Design review of a minibinder against a Chloroflexota AAA+ ATPase

The starting design is an 87-residue minibinder that lays its first and third helices against an ORC1/DEAH AAA+ ATPase domain-containing protein from Chloroflexota. The target shown may be just one domain of that protein. All structures and outcomes here are model predictions, and none has been checked by experiment.

Target sequence: MTHSPFRKHIFIENAFEKRFQAMLHAAWHNRSWHVIVADPGAGKTMGIRDMQKKAGSRTVLAVVAPKNNDDEQALGDQIFTALGLPLRGHWRTRKPKLMGYLHQYGTECLIVDDAHDLSLEHLMFIKEVTDQGRLQYDHPLGLCLVAAGRGNTIPLKLTLDQPDPTWLQ

Starting design: MSDDDRLADRYPDPGMGGLQFAALLGEDVSDEEVDEAARRQVERAEGGPSLEQLALQFEAMAAVTKNPKARARLERAAAYLRRRARR

Predicted starting complex, target first:
Amino acid sequence: MTHSPFRKHIFIENAFEKRFQAMLHAAWHNRSWHVIVADPGAGKTMGIRDMQKKAGSRTVLAVVAPKNNDDEQALGDQIFTALGLPLRGHWRTRKPKLMGYLHQYGTECLIVDDAHDLSLEHLMFIKEVTDQGRLQYDHPLGLCLVAAGRGNTIPLKLTLDQPDPTWLQ
Amino acid sequence: MSDDDRLADRYPDPGMGGLQFAALLGEDVSDEEVDEAARRQVERAEGGPSLEQLALQFEAMAAVTKNPKARARLERAAAYLRRRARR
């Protein structure tokens, strides 16, 4: 007797969801940095939402990499908005305060979705904020960069579920 | 630069995710730094990824990276991990 395609599909998606959540959980609790590449529609948005519900919306912050806007301010503004803070005032004045706010609100992990759209300026900004947290506040931040695969790359479920995916070598 | 200016001093505990981030920022990621991160990741994670699975992580990020220099750095690290896995 053959199993239905829905049963196999459900098993694969469960394994992916569990491993994705484990990586988010590690970034959150260990303050560690992770890069995850997942195909579109793999359930990553729901997994991020579920983690935020468990942790609290300011404890685990989730933002989306700004599309077609390479300025660090575009990413910074999304972080301010995720914290529930106004975008009032010049970026030069708000930027040095951001890590102080993350420290005040007890942020433990930053998740950046659509990380394939991050510019070099966005990445430098993330590094500056996390350095300030570590050096000035003794406050390490977990980081999870979630990138969309192109469907012809290694799917996240295959990377997580296959102990030795030799077919890709 | 001195022998003490290691990537780990600029990126504390830089696991494979930290090395990928550093490569995206334009850091040269040496084979020694990749080995050190791989050893730490294996030592920390019971049933953690093989060297081949770590290489696949770098290749996956390289495949979606727009900057050609950053892509080349990620690909170099992945190639090194694959060579190391054959030993």
């Amino acid at each position: 007797m053959t199993h239905s395609p829905f049963r196999k599909h459900i098993f694969i998606e469960n394994a992916f969801e569990k491993r994705f959540q484990a990586m988010l959980h590690a970034a959150w609790h260990n303050r560690s940095w992770h890069v995850i590449v997942a195909d579109p529609g793999a359930g990553k948005t729901m997994g991020i939402r579920d983690m935020q519900k468990k942790a609290g919306s300011r404890t685990v912050l989730a933002v989306v990499a700004p599309k077609n806007n390479d300025d660090e301010q575009a990413l910074g503004d999304q972080i301010f908005t995720a914290l529930g803070l106004p975008l009032r005032g010049h970026w030069r004045t708000r930027k040095p305060k951001l890590m102080g706010y993350l420290h005040q609100y007890g942020t433990e992990c930053l998740i950046v979705d659509d990380a394939h759209d991050l510019s070099l300026e966005h990445l430098m900004f993330i590094k500056e904020v996390t350095d300030q947290g570590r050096l000035q506040y003794d406050h390490p931040l977990g980081l999870c960069l979630v990138a969309a695969g192109r469907g012809n790359t290694i799917p996240l479920k295959l990377t997580l579920d296959q102990p030795d995916p030799t077919w890709l070598q | 630069m001195s022998d003490d200016d290691r990537l780990a001093d600029r990126y504390p505990d830089p696991g494979m995710g930290g090395l990928q981030f550093a490569a995206l920022l334009g850091e040269d990621v040496s084979d020694e730094e990749v080995d050190e991160a791989a050893r730490r990741q294996v030592e920390r994670a019971e049933g953690g990824p093989s060297l081949e699975q770590l290489a696949l992580q770098f290749e996956a990020m390289a495949a979606v990276t727009k900057n050609p220099k950053a892509r080349a750095r990620l690909e170099r690290a992945a190639a090194y991990l694959r060579r190391r896995a054959r030993r």

On the binder's first helix, Phe21 sits among the target's Trp33, Leu123, Ile126, Leu143 and Leu145. Binder Leu25 rests on target Leu123, Met124 and Lys127, and binder Gln20 on target Val35. From the third helix, Ala60 and Met61 cover the target's Val35 and Val37 between them, while Leu56 reaches its Leu168. Binder loops add a backbone hydrogen bond from Arg10 to target Lys127 and a salt bridge from Lys66 to target Asp117. Each step mutates the working design, the best binder so far, and is compared with it.

Step 1 combines L24F and L56M, and predicted affinity decreases. Binder Leu24, in the first helix, only grazes target Leu120 and Leu123, while Leu56 lies against target Leu168. Both replacements stay hydrophobic, so shape may be the difficulty, but the variant has no reliable pose and neither mutation can be singled out.

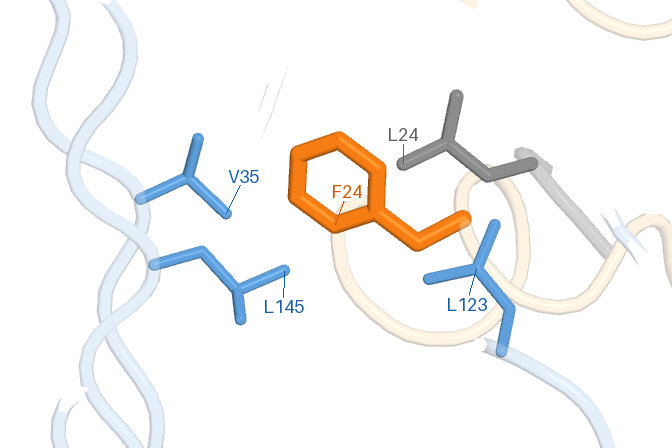
L24F is overlaid on the earlier pose near target Val35, Leu123 and Leu145, with the old side chain gray, the new one orange and target residues blue. Dashes in these pictures mark polar contacts in a single prediction; the text goes by what most predictions agree on, which may be fewer bonds.

Step 2 tries F21H, which underperforms in silico. Histidine keeps a ring in the pocket between target Trp33, Leu123 and their neighbours, but it is smaller and more polar than phenylalanine. The model no longer places the binder with confidence, which suggests that this greasy pocket needs more than a flat ring.

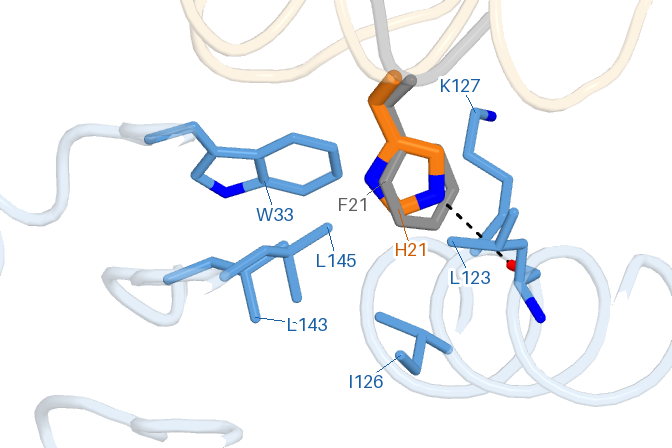
F21H is shown with target Trp33, Leu123, Ile126, Lys127, Leu143 and Leu145.

With L24F and A63L in step 3, the binder is far less likely to bind, by the model, and its position is uncertain. Binder Ala63, in the third helix, bonds to target Arg150 through its backbone, an interaction that needs no larger side chain. Extra bulk at either site could crowd the interface, though Phe24 has not been tested alone.

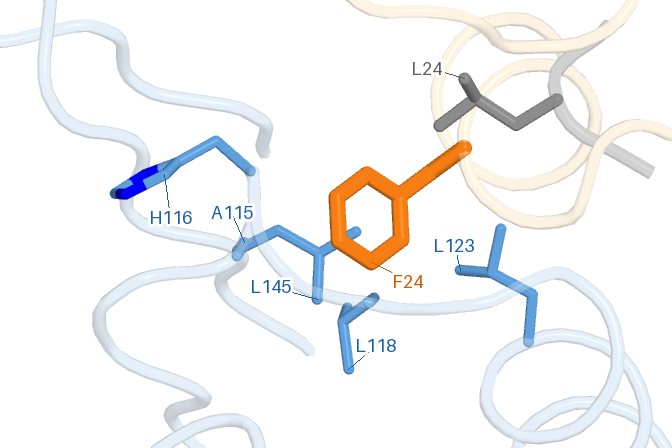
L24F is overlaid on the earlier pose near target His116, Leu118, Leu123 and Leu145.

Step 4 pairs R10E with M61E, and the modelled interaction gets much weaker, leaving no dependable pose. Binder Arg10 holds target Lys127 through its backbone, which glutamate could in principle also do. Met61 covers target Val35 and Val37, where a carboxylate would lose water without gaining a partner. That makes M61E the likelier cause, although the pair cannot prove it.

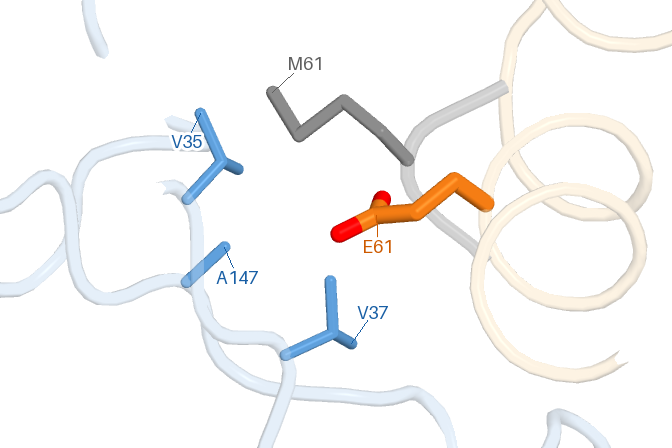
M61E is overlaid on the earlier pose beside target Val35, Val37 and Ala147.

In step 5, F21W is expected to reduce affinity sharply. Tryptophan brings a larger ring system to the pocket that Phe21 fills, and no convincing complex emerges. Taken with histidine, this points to a site that is selective for both size and nonpolar character.

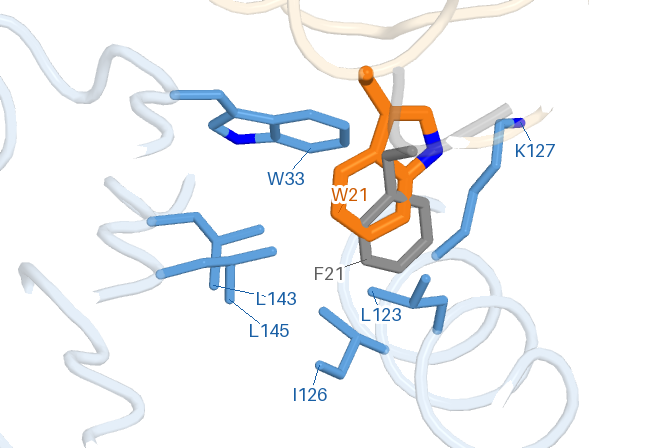
F21W is shown among target Trp33, Leu123, Ile126, Leu143 and Leu145.

Step 6 makes G18L and K66L, and the variant is less likely to bind, by the model. Binder Gly18, in the first helix, skims target Trp33 and may have little room for a side chain. Leucine at binder position 66 cannot keep the salt bridge to target Asp117. Either could matter, and the pose is too uncertain to say which.

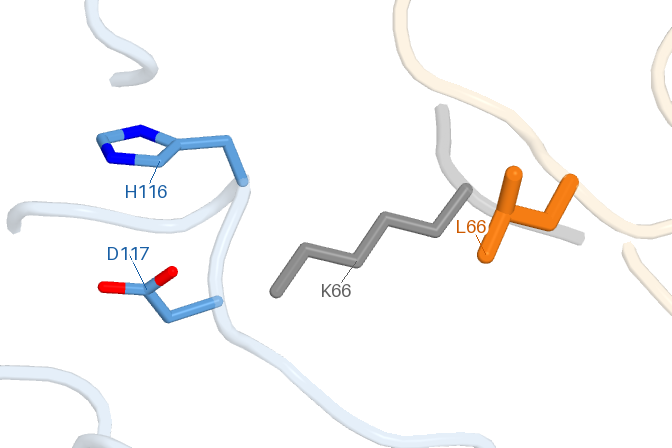
K66L is overlaid on the earlier pose next to target His116 and Asp117.

Step 7 introduces G17V, and predicted affinity decreases steeply. Binder Gly17 lies in light contact with the target strand carrying Trp33, His34 and Val35. The variant has no trustworthy pose, but a branched side chain here would plausibly prop the first helix away from that strand. A residue with few contacts may matter because it takes up so little space.

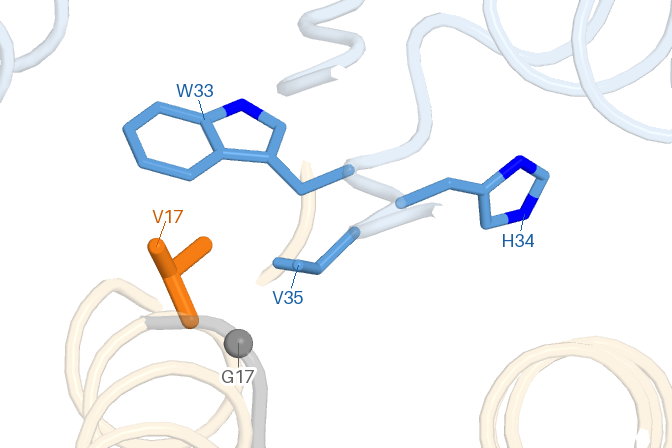
G17V is shown against target Trp33, His34 and Val35.

Step 8 brings in Q20M and A63R, and the modelled interaction gets stronger. Binder Met20 lies on target Val35 as glutamine did, now offering a nonpolar tip to a nonpolar neighbour. Arg63 only brushes target Arg150 and Asn152, and the backbone hydrogen bond made by Ala63 is absent. The binder also shifts, bringing its Val64 against target Arg150. The credit cannot be divided, and both mutations enter the working design.

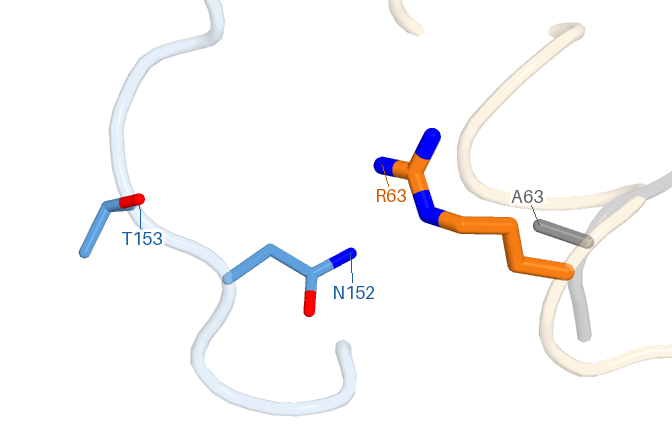
A63R is shown near target Asn152 and Thr153.

Step 9 tests L25W, which underperforms badly in silico. In the working design, binder Leu25 fits against Leu123 and Met124 on a target helix. With tryptophan there the model finds no clear placement, probably because the broad, rigid ring cannot fit where leucine does.

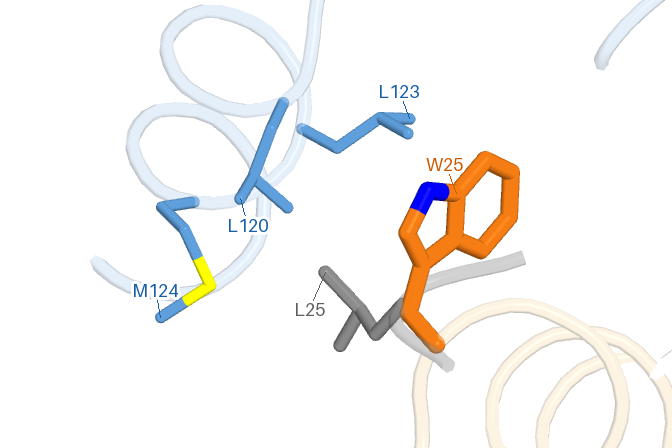
L25W is shown beside target Leu120, Leu123 and Met124.

The mutations in step 10, L24K and P49F, are expected to reduce affinity greatly. Binder Leu24 now lightly touches target Val35, Leu123 and Leu145, poor company for a charged lysine. Pro49 has no lasting target contact, but it may shape the binder loop leading into the third helix. With no settled pose, the two effects remain entangled.

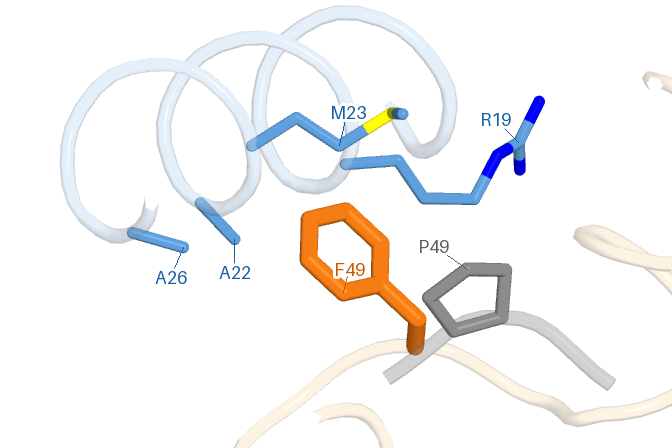
P49F is shown with target Arg19, Ala22, Met23 and Ala26.

Step 11 applies M20E and R63I, and predicted affinity decreases markedly. The pose shifts, and binder Ile63 both contacts target Arg150 and restores the backbone hydrogen bond to it, so a contact can be gained while the design loses ground. Glu20 still lies on target Val35. Putting a charge against that valine is a plausible cost, though it is not isolated here.

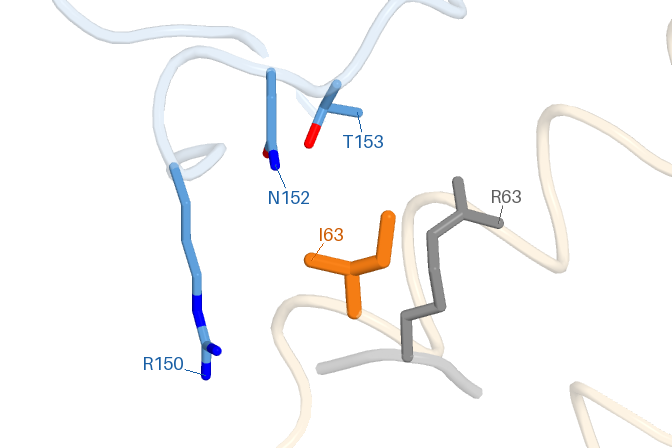
R63I is shown near target Arg150, Asn152 and Thr153.

In step 12, L51D outperforms the working design in silico. Neither leucine nor aspartate at this position in the binder's third helix holds a contact with the target. The pose nevertheless shifts: binder Asp13 meets target Ser32 and hydrogen bonds to the backbone of Trp33, and binder Ala45 reaches target Thr166. The benefit appears indirect, perhaps because aspartate suits the start of a helix or replaces an exposed hydrophobic group. L51D is carried forward.

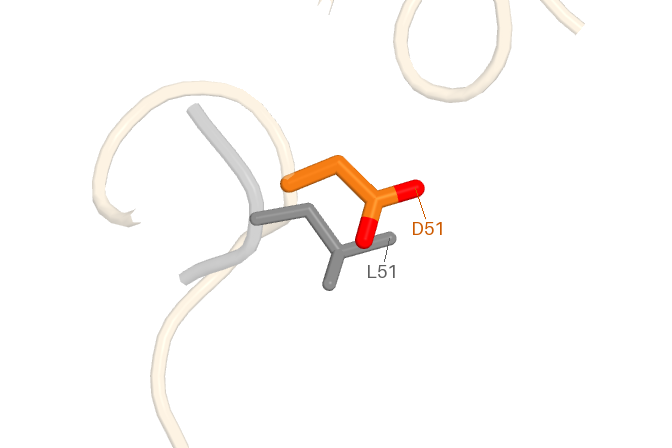
L51D is shown with the old binder overlaid on the new pose and no target residue near enough to draw.

Step 13 tries A62M, and predicted affinity is essentially unchanged. Binder position 62, in the third helix, engages the target with neither side chain, which probably explains the tolerance. Binder Lys66 loses its close packing against target Asp117 at no evident cost. The working design keeps Ala62.

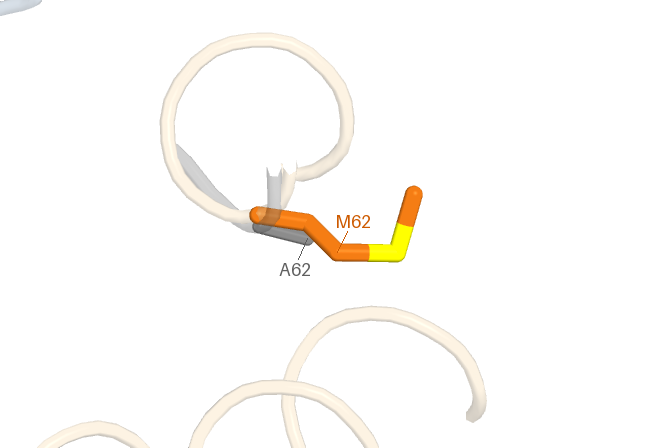
A62M is shown with no target residue close enough to appear.

Step 14 combines L56A and A60L, and the modelled interaction gets far weaker. Binder Leu56 now rests on target Pro155 and Leu158, and alanine reaches neither. Leu60 keeps target Val37 but gives up the contact Ala60 has with Thr153. Further off, binder Tyr11, Ala45 and Pro49 lose target Trp33, Thr166 and Trp167, respectively. Moving the bulk one turn along the helix seems to disturb the wider fit.

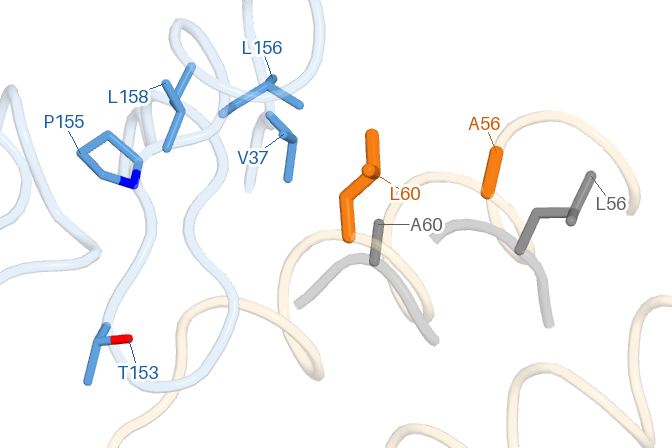
L56A and A60L are shown with target Val37, Thr153, Pro155, Leu156 and Leu158.

With Y11W and L24N in step 15, the binder is much less likely to bind, by the model. Its loop residue Tyr11 lies against target Trp33 and Lys127, and Leu24 now sits firmly on target Val35. One mutation enlarges a ring and the other puts a polar amide on a hydrophobic surface. The resulting pose is unreliable, and either could be responsible.

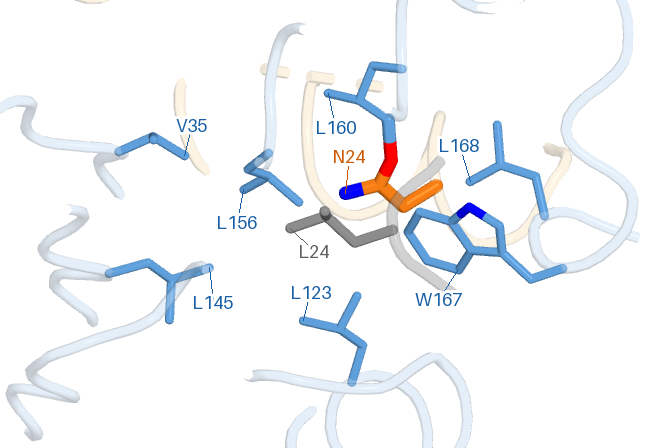
L24N is shown with target Val35, Leu123, Leu145 and nearby residues.

Step 16 takes L24K alone, and predicted affinity decreases drastically. Lysine replaces the leucine covering target Val35, and the model cannot settle on a complex. This mutation is thus harmful without P49F, probably because it buries a charge. No variant that replaces Leu24, whether aromatic, polar or charged, has matched its working design.

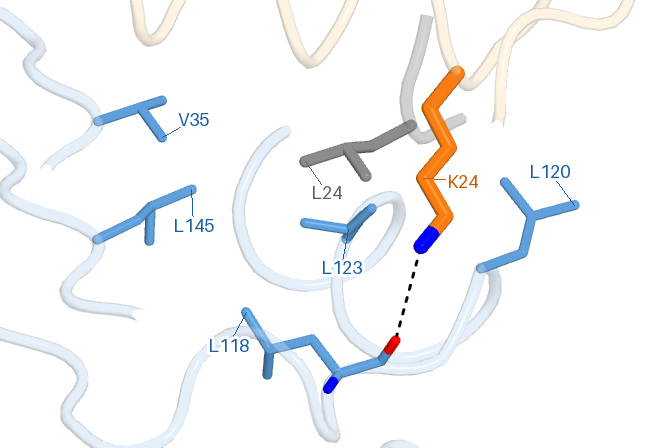
L24K is shown among target Val35, Leu118, Leu120, Leu123 and Leu145.

Step 17 pairs F21Q with K66N, which is expected to reduce affinity severely. Glutamine takes the ring out of the target's hydrophobic pocket. Asparagine removes the charge from binder Lys66, which now forms a salt bridge with target Asp70 and a hydrogen bond to the backbone of Asp117. No credible pose remains. The earlier Phe21 variants make F21Q a strong suspect, but K66N may contribute.

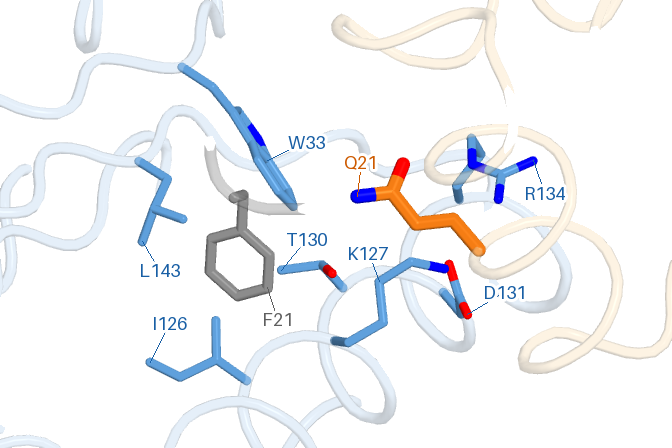
F21Q is overlaid on the earlier pose near target Trp33, Ile126, Lys127 and Leu143.

Step 18 makes R44S, and the variant performs about equally in silico. Arg44, in the binder's second helix, only glances off target Ser32 and Gln169. Serine loses those touches, and binder Ala45 leaves target Thr166, suggesting that these edge contacts count for little. Arg44 stays.

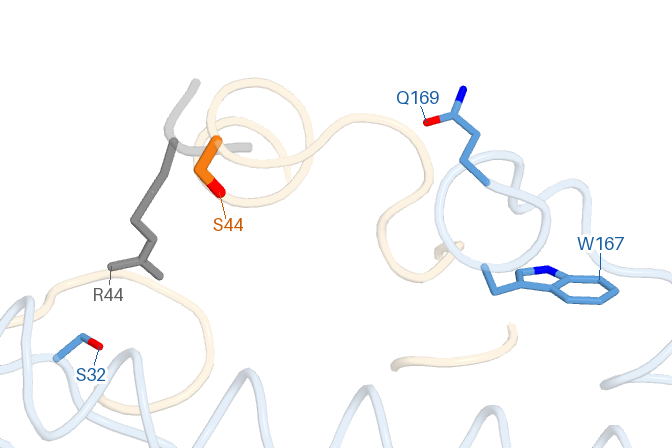
R44S is shown near target Ser32, Trp167 and Gln169.

The best design overall carries Q20M, L51D and A63R. It is far more likely to bind than the starting design, by the model, and its interface is predicted with confidence.

Final design: MSDDDRLADRYPDPGMGGLMFAALLGEDVSDEEVDEAARRQVERAEGGPSDEQLALQFEAMARVTKNPKARARLERAAAYLRRRARR

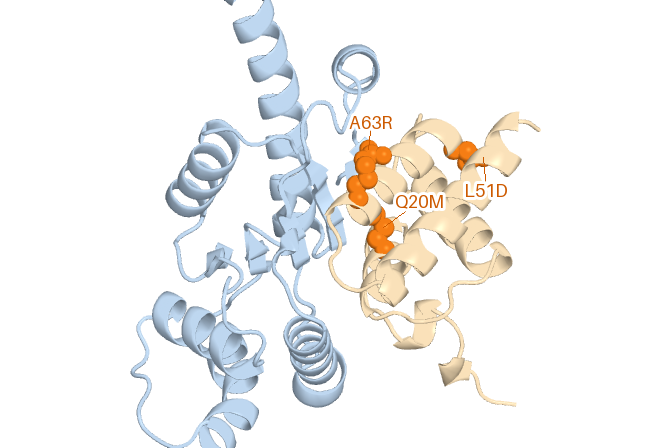
The final complex shows the target in pale blue and the binder in pale orange, with side chains that differ from the start as orange spheres.

The predictions favor a closely fitted hydrophobic face on the binder's first helix. Phenylalanine at position 21 suits the pocket formed by target Trp33, Leu123, Ile126, Leu143 and Leu145. Leucine at 24 covers target Val35, leucine at 25 lies along target Leu123, Met124 and Lys127, and glycine at 17 appears to allow a close approach. Single mutations argue against histidine or tryptophan at 21, lysine at 24, tryptophan at 25 and valine at 17.

Evidence elsewhere comes mostly from paired mutations and is less certain. It favors binder Met20 and Met61 over the target's strand valines, Leu56 against target Pro155 and Leu158, and a small Ala60 against target Val37 and Thr153. Acidic side chains on the valine patch are best avoided.

At the rim, the preferred model keeps binder Tyr11 on target Trp33 and Lys127, and a positive Lys66 by target Asp70 and Asp117. Binder Arg63 again bonds to target Arg150 through its backbone, with Val64 packed alongside. Binder positions 44 and 62 each tolerate the substitution tried, while the predicted gain from Asp51 shows that residues away from the target are also worth exploring.